# Nanobody swaps against a Pseudomonas LprI-like protein

The target is the lysozyme inhibitor LprI-like N-terminal domain-containing protein from Pseudomonas.

Target sequence: MDESGGVTVNMLNCMGSETEQQDARLNQNYKAAIQALTPAQQTLLRDAQRLWIKFRDADCALLGSLTGGTIDSVNSASCFLDMTQKRADDLAWLAEQGQ

Starting nanobody, numbered sequentially along the chain: QGQLVESGGGLVQPGGSLRLSCADAGSFFSFYRLGWYRQAPGKERELVARITNSGDTNYADFVKGRFTISRDNAKSTLYLQMNSLKPEDTAMYYCAKIPFYSDSDEFPYWGQGTRVTVSA

This is the structural model for those sequences.
């Protein structure tokens, strides 16, 4: 993807599509983890997940503010995708431990 | 960060119309599903309408074509067009950013609400 303005738009579109896939995977794994946990552990996970969402948005917004240039949108979108993917992996692991 | 502000509420006669707006001053609006909820006095909060990232909509049964949810990702704004308003629609209306992980009202981002009153 190597067109001037078109490269940035294409990167953002690709990351947006991959983020939708990772968000869907995160939610599947979250539901599996909830089903594998006790009621007390479910409360802890729900609380942690709400905090994690706010942290991801804040941390990635910071990364998207560093230059004032167009790279900021790429950096924030990349951050959002990466954190979502890593959280989906962690939740998959957690679901396995509760079985 | 996910700061949602509703507007457009007010007093309206039965049969009237209102357009609610919800502006997101936070980040990543286009990455979230969104919803409108309402809470009438003495009742529990209930879903009114929901819209996905791609624009697919879902409505509560009581809406039956009277309301239209929409979003403008470029303006980070969610809308609810309410037509044919009835006294039963009197409530505080809230917008929410809906994470995909939960089917419940345990969302991290809610607006403060805008009041809709339908009376003669």
């Amino acid at each position: 993807m190597d067109e001037s303005g078109g490269v940035t738009v294409n990167m953002l579109n690709c990351m947006g599509s991959e983020t939708e896939q990772q968000d869907a995977r995160l939610n599947q794994n979250y539901k599996a983890a909830i089903q594998a946990l006790t009621p007390a552990q479910q409360t802890l996970l729900r609380d942690a997940q709400r905090l994690w969402i706010k942290f991801r948005d804040a941390d990635c917004a910071l990364l998207g503010s560093l230059t004032g240039g167009t790279i900021d949108s790429v950096n924030s979108a990349s951050c959002f995708l990466d954190m979502t993917q890593k959280r989906a992996d962690d939740l998959a692991w957690l679901a396995e431990q509760g079985q | 960060q996910g700061q949602l502000v509703e507007s457009g509420g007010g007093l309206v006669q039965p049969g009237g119309s209102l357009r609610l707006s919800c502006a997101d001053a936070g980040s990543f609006f286009s990455f979230y599903r969104l919803g409108w909820y309402r809470q009438a006095p003495g009742k529990e909060r209930e879903l009114v309408a929901r819209i996905t990232n791609s624009g697919d909509t879902n409505y509560a049964d009581f809406v039956k074509g009277r309301f239209t949810i929409s979003r403008d990702n470029a303006k980070s704004t969610l809308y609810l067009q309410m037509n044919s308003l009835k006294p039963e629609d009197t409530a505080m209306y809230y917008c929410a950013k809906i994470p995909f992980y939960s089917d419940s009202d345990e969302f991290p981002y809610w607006g403060q609400g805008t009041r809709v009153t339908v009376s003669a």

Every structure and outcome here is a model's prediction, with nothing measured in a lab.

## Mutant 1

Problem: F31Y and L34M alter the binder's CDR1 loop, where Phe31 rests against target Phe80 and Leu34 makes no lasting contact. How does the pair compare with the start?

Solution: It ranks higher and becomes the incumbent, the design on which further swaps are made. Tyr31 keeps target Phe80 and also reaches Thr19, while Met34 stays off the interface. The extra reach may help, but so may altered packing within the nanobody.

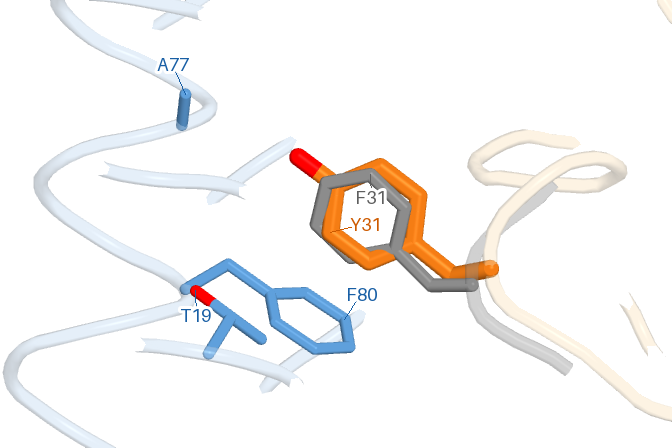
F31Y, with the old side chain in gray, the new one in orange, and target Thr19, Ala77 and Phe80 in blue. The close-ups each come from a single predicted structure, whose polar contacts are dashed; the text goes by what most predictions agree on, which may be fewer bonds.

## Mutant 2

Problem: Binder Ser27 in CDR1 grazes target Ala61, and Phe100 in CDR3 lies against target Leu26, Asn27, Tyr30 and Ile53. What do S27D and F100W do?

Solution: The mutant ranks lower and is dropped. Asp27 settles against target Ala61, but Trp100 trades the old patch for target Thr19, Glu20 and Asp23. The larger ring may not fit where phenylalanine does.

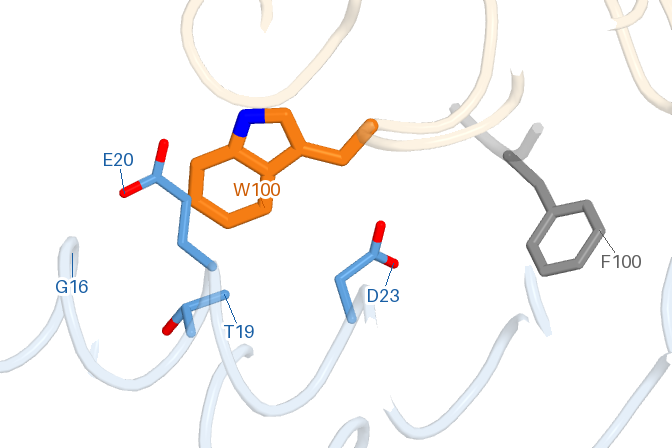
F100W beside target Thr19, Glu20 and Asp23, with the old binder overlaid on the new pose.

## Mutant 3

Problem: F100N alone replaces the ring touching target Leu26, Asn27, Tyr30 and Ile53 with a small amide. What follows?

Solution: The modelled interaction gets stronger, and the swap is kept. Asn100 hydrogen-bonds to target Asp23, while neighbouring Tyr101 gains contact with target Asp23 and Leu26 and a hydrogen bond to Gln49. The amide probably suits the acidic surface while leaving its neighbour more room.

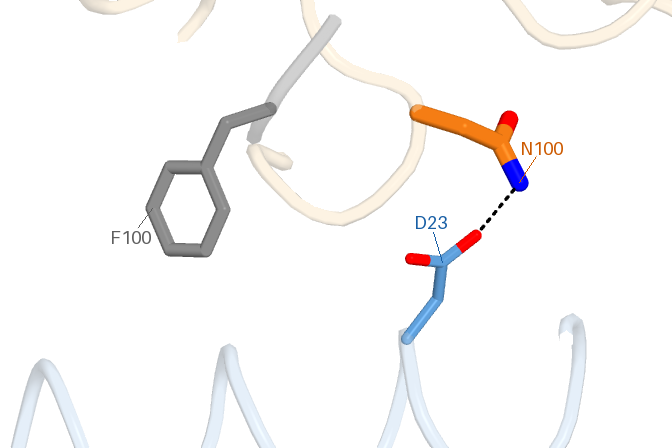
F100N beside target Asp23, with the old binder overlaid on the new pose.

## Mutant 4

Problem: Binder Phe28 in CDR1 nestles among target Asp57, Cys60, Ala61, Ser76 and Phe80. Phe107 in CDR3 covers target Tyr30, Arg46, Gln49, Arg50 and Ile53. How do F28L and F107G fare?

Solution: They rank far worse, so the incumbent stays. The model cannot place this mutant reliably. Losing aromatic surface at two broad contacts is a likely cause, though the effects cannot be separated.

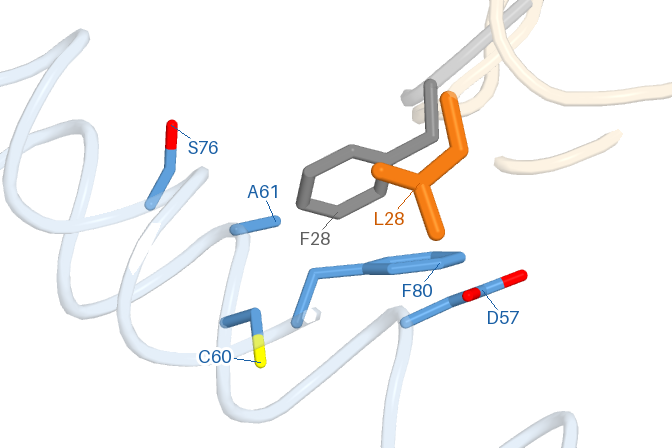
F28L superimposed on the earlier design's pose, among target Asp57, Cys60, Ala61, Ser76 and Phe80.

## Mutant 5

Problem: S27L and F28L replace the serine brushing target Ala61 and the ring in the pocket around target Cys60 and Phe80. What comes of two leucines here?

Solution: The mutant ranks far lower and is discarded, again without a trustworthy pose. Binder Phe107 is intact this time, so suspicion falls on the shared F28L, although that swap is not tested alone.

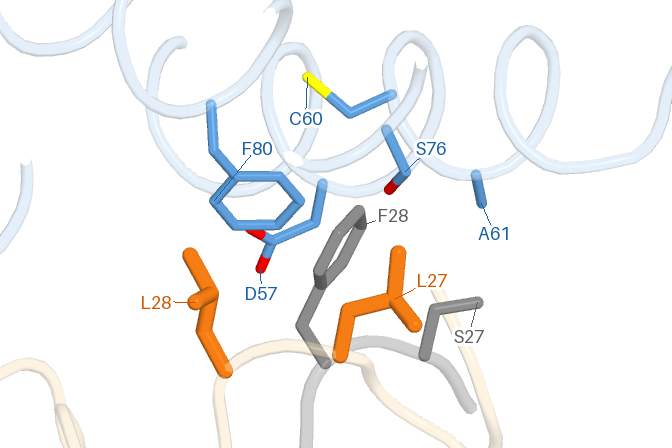
F28L and S27L with target Asp57, Cys60, Ala61, Ser76 and Phe80.

## Mutant 6

Problem: Asp103 in CDR3 hydrogen-bonds to target Asn27 and forms a salt bridge with Lys31. Binder Phe107 covers the patch around target Tyr30 and Ile53. Where do D103N and F107Y rank?

Solution: Far below the incumbent, which remains. Asn103 makes no stable contact, and Tyr107 retains only target Arg50. Neutralising the aspartate removes a charge pair, and the added hydroxyl may unseat the ring.

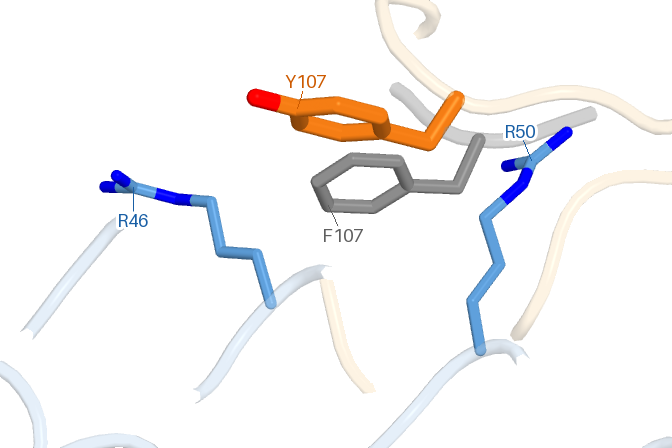
F107Y near target Arg46 and Arg50, with the old binder overlaid on the new pose.

## Mutant 7

Problem: In CDR3, Asn100 bonds to target Asp23 and Ser102 just reaches target Asn27. What happens with N100Y and S102H?

Solution: The modelled interaction gets much weaker, and neither swap is kept. Tyr100 touches target Asp23 without the hydrogen bond, and His102 leans on target Lys31. Binder Glu106 also loses its salt bridge to target Arg46, suggesting that the added bulk disturbs the loop.

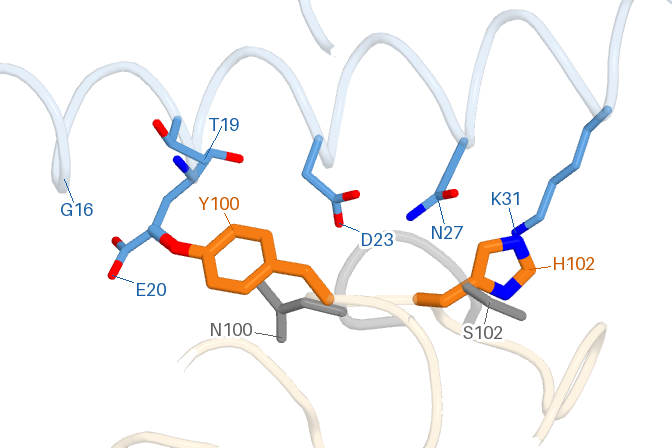
N100Y and S102H near target Glu20, Asp23, Asn27 and Lys31.

## Mutant 8

Problem: F28Y adds a hydroxyl to the ring beside target Cys60 and Phe80, while F107E puts an acid in place of the ring on target Tyr30, Arg50 and Ile53. Which way does the ranking move?

Solution: The mutant ranks far worse and is set aside. Tyr28 gains hydrogen bonds to target Ser76 and the backbone of Cys60 and Ala61. Glu107 holds only target Arg50, through packing and a backbone hydrogen bond. The lost ring may outweigh the new bonds, whose own value is unknown.

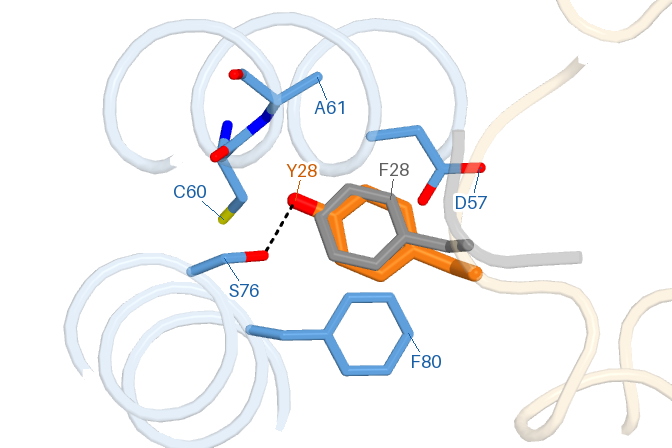
F28Y among target Asp57, Cys60, Ala61, Ser76 and Phe80.

## Mutant 9

Problem: Thr52 in CDR2 has no consistent contact with the target. What does trimming its methyl group with T52S do?

Solution: It ranks far lower, so threonine stays. Ser52 is also off the interface, yet binder Asn100 and Asp103 lose their hydrogen bonds to target Asp23 and Asn27. Direct contacts do not explain this; the threonine may help support CDR3.

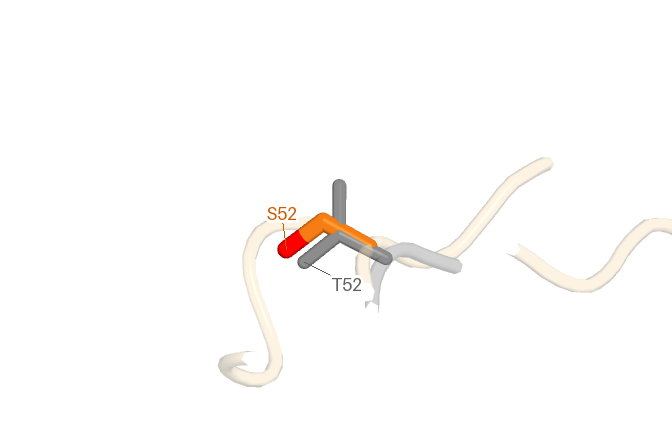
T52S, with no target residue near enough to draw.

## Mutant 10

Problem: Asn53 in CDR2 skims target Glu20. Tyr101 in CDR3 touches target Asp23, Leu26 and Ile53, and hydrogen-bonds to Gln49 and, through the backbone, Asn27. How do N53K and Y101W compare?

Solution: They rank better, giving a new incumbent. Lys53 forms a salt bridge with target Glu20, which binder Asn100 now bonds to as well. Trp101 gives up the tyrosine's hydrogen bonds but keeps its packing and adds target Tyr30. Both the charge pair and the broader ring could contribute.

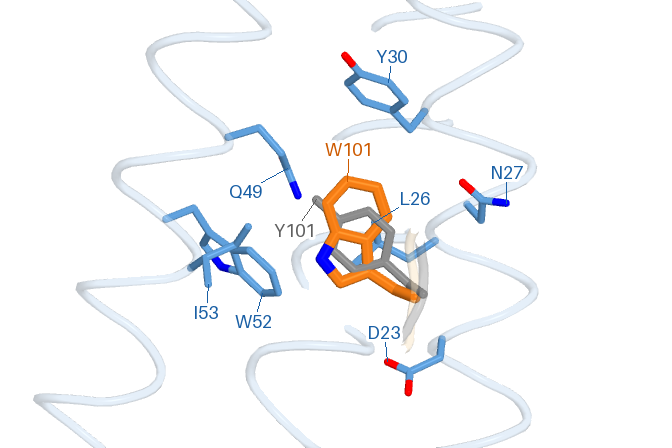
Y101W among target Asp23, Leu26, Asn27, Tyr30, Gln49 and Ile53.

## Mutant 11

Problem: Binder Trp101 spans target Asp23, Leu26, Asn27, Tyr30, Gln49 and Ile53. What if W101Y restores tyrosine while binder Lys53 remains?

Solution: The modelled interaction becomes far weaker, and tryptophan stays. Tyr101 misses target Asp23 and Tyr30, and binder Lys53 switches from target Glu20 to Asp23. This single swap shows that tryptophan matters in this background, probably by filling the site more fully.

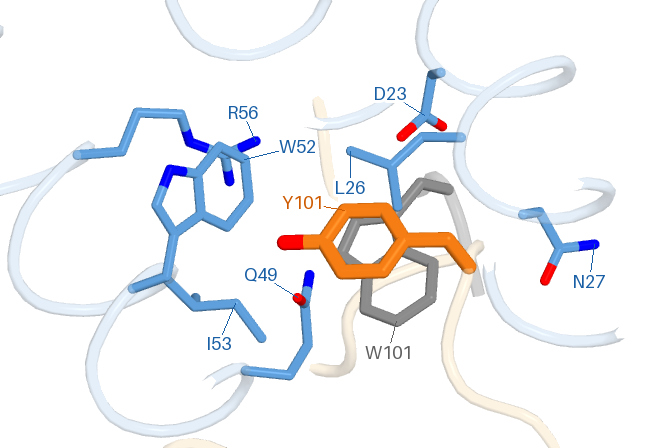
W101Y among target Asp23, Leu26, Asn27, Gln49 and Ile53.

## Mutant 12

Problem: Tyr109 in CDR3 sits against target Ile53 and Lys54. What does the larger ring of Y109W bring?

Solution: A much lower rank, leaving the incumbent in place. Trp109 keeps both partners and adds target Asp57, so the contacts do not account for the drop.

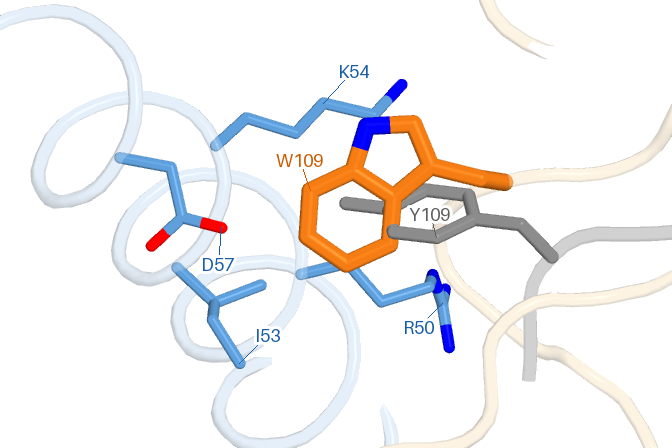
Y109W beside target Arg50, Ile53, Lys54 and Asp57.

## Mutant 13

Problem: D103A and Y109P replace the acid paired with target Asn27 and Lys31 and the ring on target Ile53 and Lys54. What is the result?

Solution: The mutant ranks far worse and is dropped. Neither new residue stays in touch with the target. Alanine cannot make the salt bridge, and proline may distort the loop as well as removing aromatic surface.

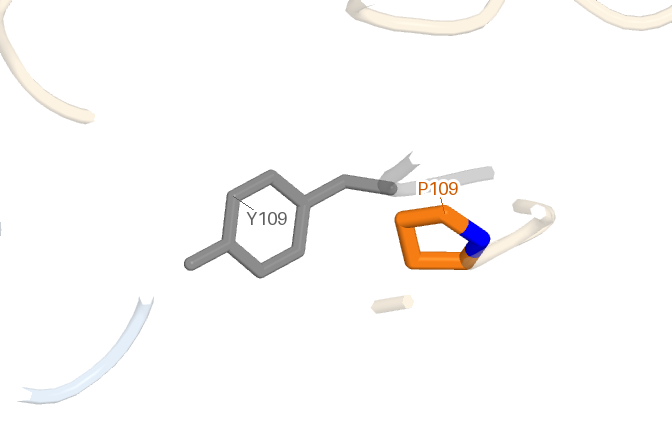
Y109P, with the old binder overlaid on the new pose and no target residue near enough to draw.

## Mutant 14

Problem: Binder Phe28 occupies the pocket around target Cys60 and Phe80, and binder Trp101 the patch around target Leu26 and Tyr30. How do F28H and W101K perform?

Solution: The modelled interaction gets much weaker, so the incumbent holds. The pose shifts, His28 keeps only target Ser76 and Phe80, and Lys101 scarcely reaches target Asn27. These more polar side chains probably match the partly hydrophobic sites poorly.

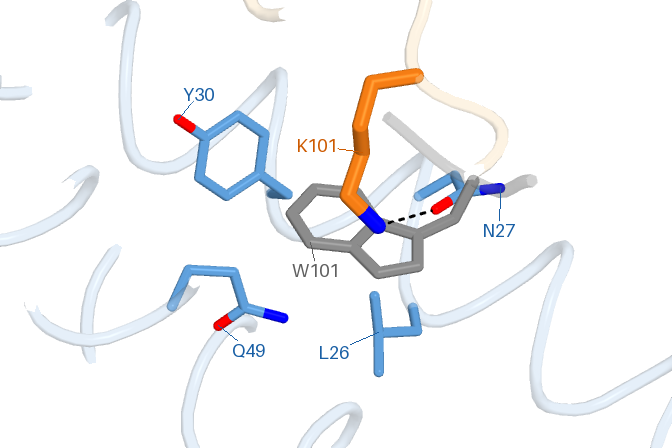
W101K near target Leu26, Asn27, Tyr30 and Gln49, with the old binder overlaid on the new pose.

## Mutant 15

Problem: Ser54 in CDR2 has no regular target partner, while binder Trp101 reaches across target Asp23, Tyr30 and Ile53. What do S54Y and W101F change?

Solution: Together they rank far lower and are not kept. Tyr54 lies against target Glu20 and hydrogen-bonds to it. Phe101 gains a backbone hydrogen bond to target Asn27 but loses Asp23 and Tyr30. As in mutant 11, the smaller ring is a plausible cause.

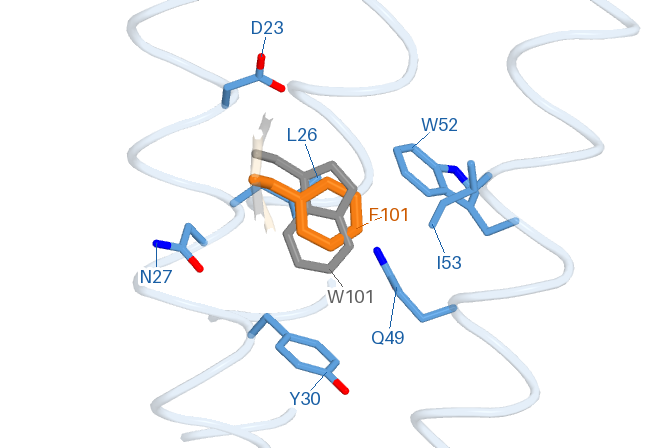
W101F among target Asp23, Leu26, Asn27, Tyr30, Gln49 and Ile53.

## Mutant 16

Problem: D103L replaces the partner of target Asn27 and Lys31, and Y109F takes the hydroxyl off the ring on target Ile53 and Lys54. How does this pair rank?

Solution: Far worse, so nothing carries forward. Phe109 keeps the tyrosine's contacts, whereas Leu103 merely touches target Asn27. The missing salt bridge and hydrogen bond are the likelier explanation.

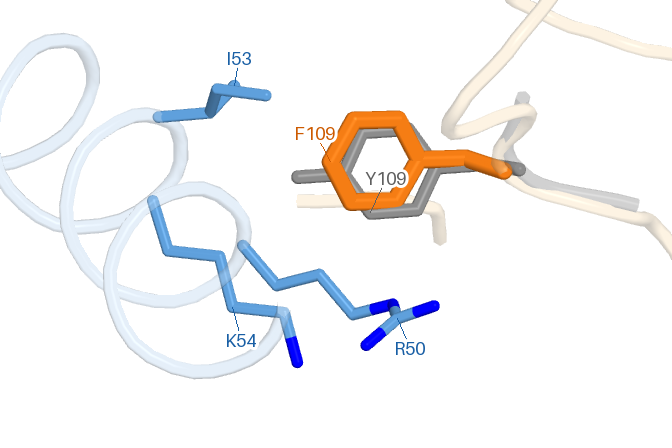
Y109F beside target Arg50, Ile53 and Lys54.

## Mutant 17

Problem: In CDR3, Pro99 rests on target Ile53, and Asp103 engages target Asn27 and Lys31. What is the effect of P99L and D103F?

Solution: The modelled interaction weakens greatly, and the incumbent stays. Leu99 still meets target Ile53, but Phe103 finds no lasting partner. The lost charge may again matter, and removing proline could loosen the loop.

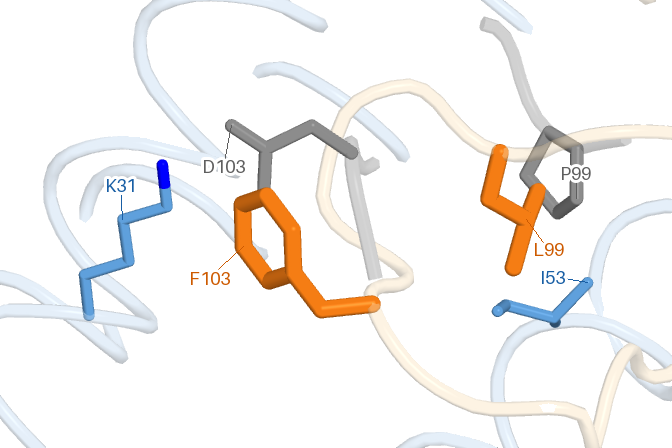
D103F and P99L near target Lys31 and Ile53, with the old binder overlaid on the new pose.

## Mutant 18

Problem: Binder Asn100 hydrogen-bonds to target Glu20 and Asp23, and its neighbour Trp101 covers the patch around target Leu26 and Tyr30. What do N100S and W101Y yield?

Solution: The mutant ranks much lower and is discarded. Ser100 bonds only to target Asp23, while Tyr101 keeps target Tyr30 but loses Asp23. Binder Lys53 again leaves target Glu20 for Asp23. The smaller side chains may lack the reach to sustain this network.

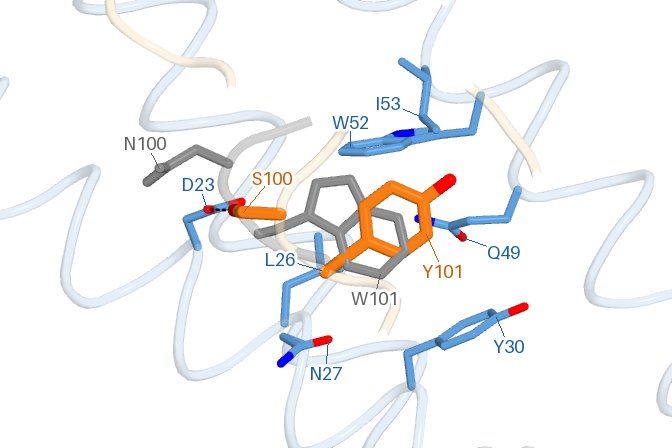
W101Y and N100S among target Asp23, Leu26, Asn27, Tyr30, Gln49 and Ile53.

## What does this target want from a binder?

The best design is mutant 10, which carries F31Y, L34M, N53K, F100N and Y101W. It ranks far higher than the start, and its interface is predicted with confidence.

Final sequence: QGQLVESGGGLVQPGGSLRLSCADAGSFFSYYRMGWYRQAPGKERELVARITKSGDTNYADFVKGRFTISRDNAKSTLYLQMNSLKPEDTAMYYCAKIPNWSDSDEFPYWGQGTRVTVSA

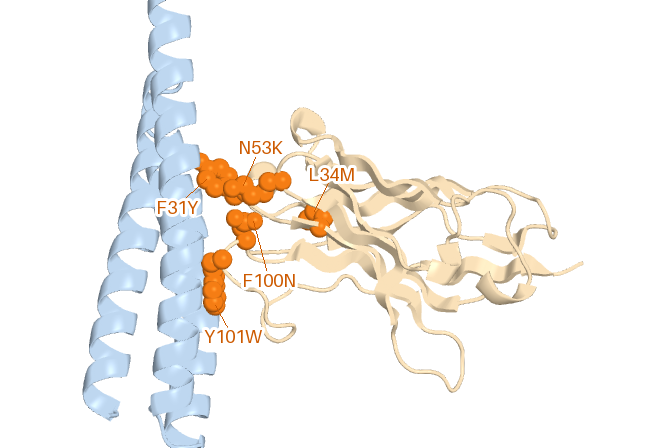
The final complex, with the target pale blue, the binder pale orange and the side chains changed from the start as orange spheres.

The predictions favor aromatic side chains of the proper size against the target's helices. Binder Phe28 fills the pocket around target Cys60 and Phe80, with binder Tyr31 also on Phe80. Binder Trp101 and Phe107 share target Tyr30, Gln49 and Ile53, while binder Tyr109 covers target Ile53 and Lys54. Single swaps support tryptophan over tyrosine at binder position 101 and the reverse at 109; the case for the two phenylalanines rests on paired swaps.

Around these rings, the predictions favor polar partners for the target's charges. A compact asparagine at binder position 100 bonds to target Glu20 and Asp23. Binder Lys53, Asp103 and Glu106 pair with target Glu20, Lys31 and Arg46 respectively, and binder Tyr32 hydrogen-bonds to target Arg56 and Asp57.

On the binder, the rankings argue against bulky rings at 100, smaller side chains at 101, removing the charge at 103, and replacing Phe28, Phe107 or Tyr109. They also favor keeping Thr52, even though it has no lasting contact with the target.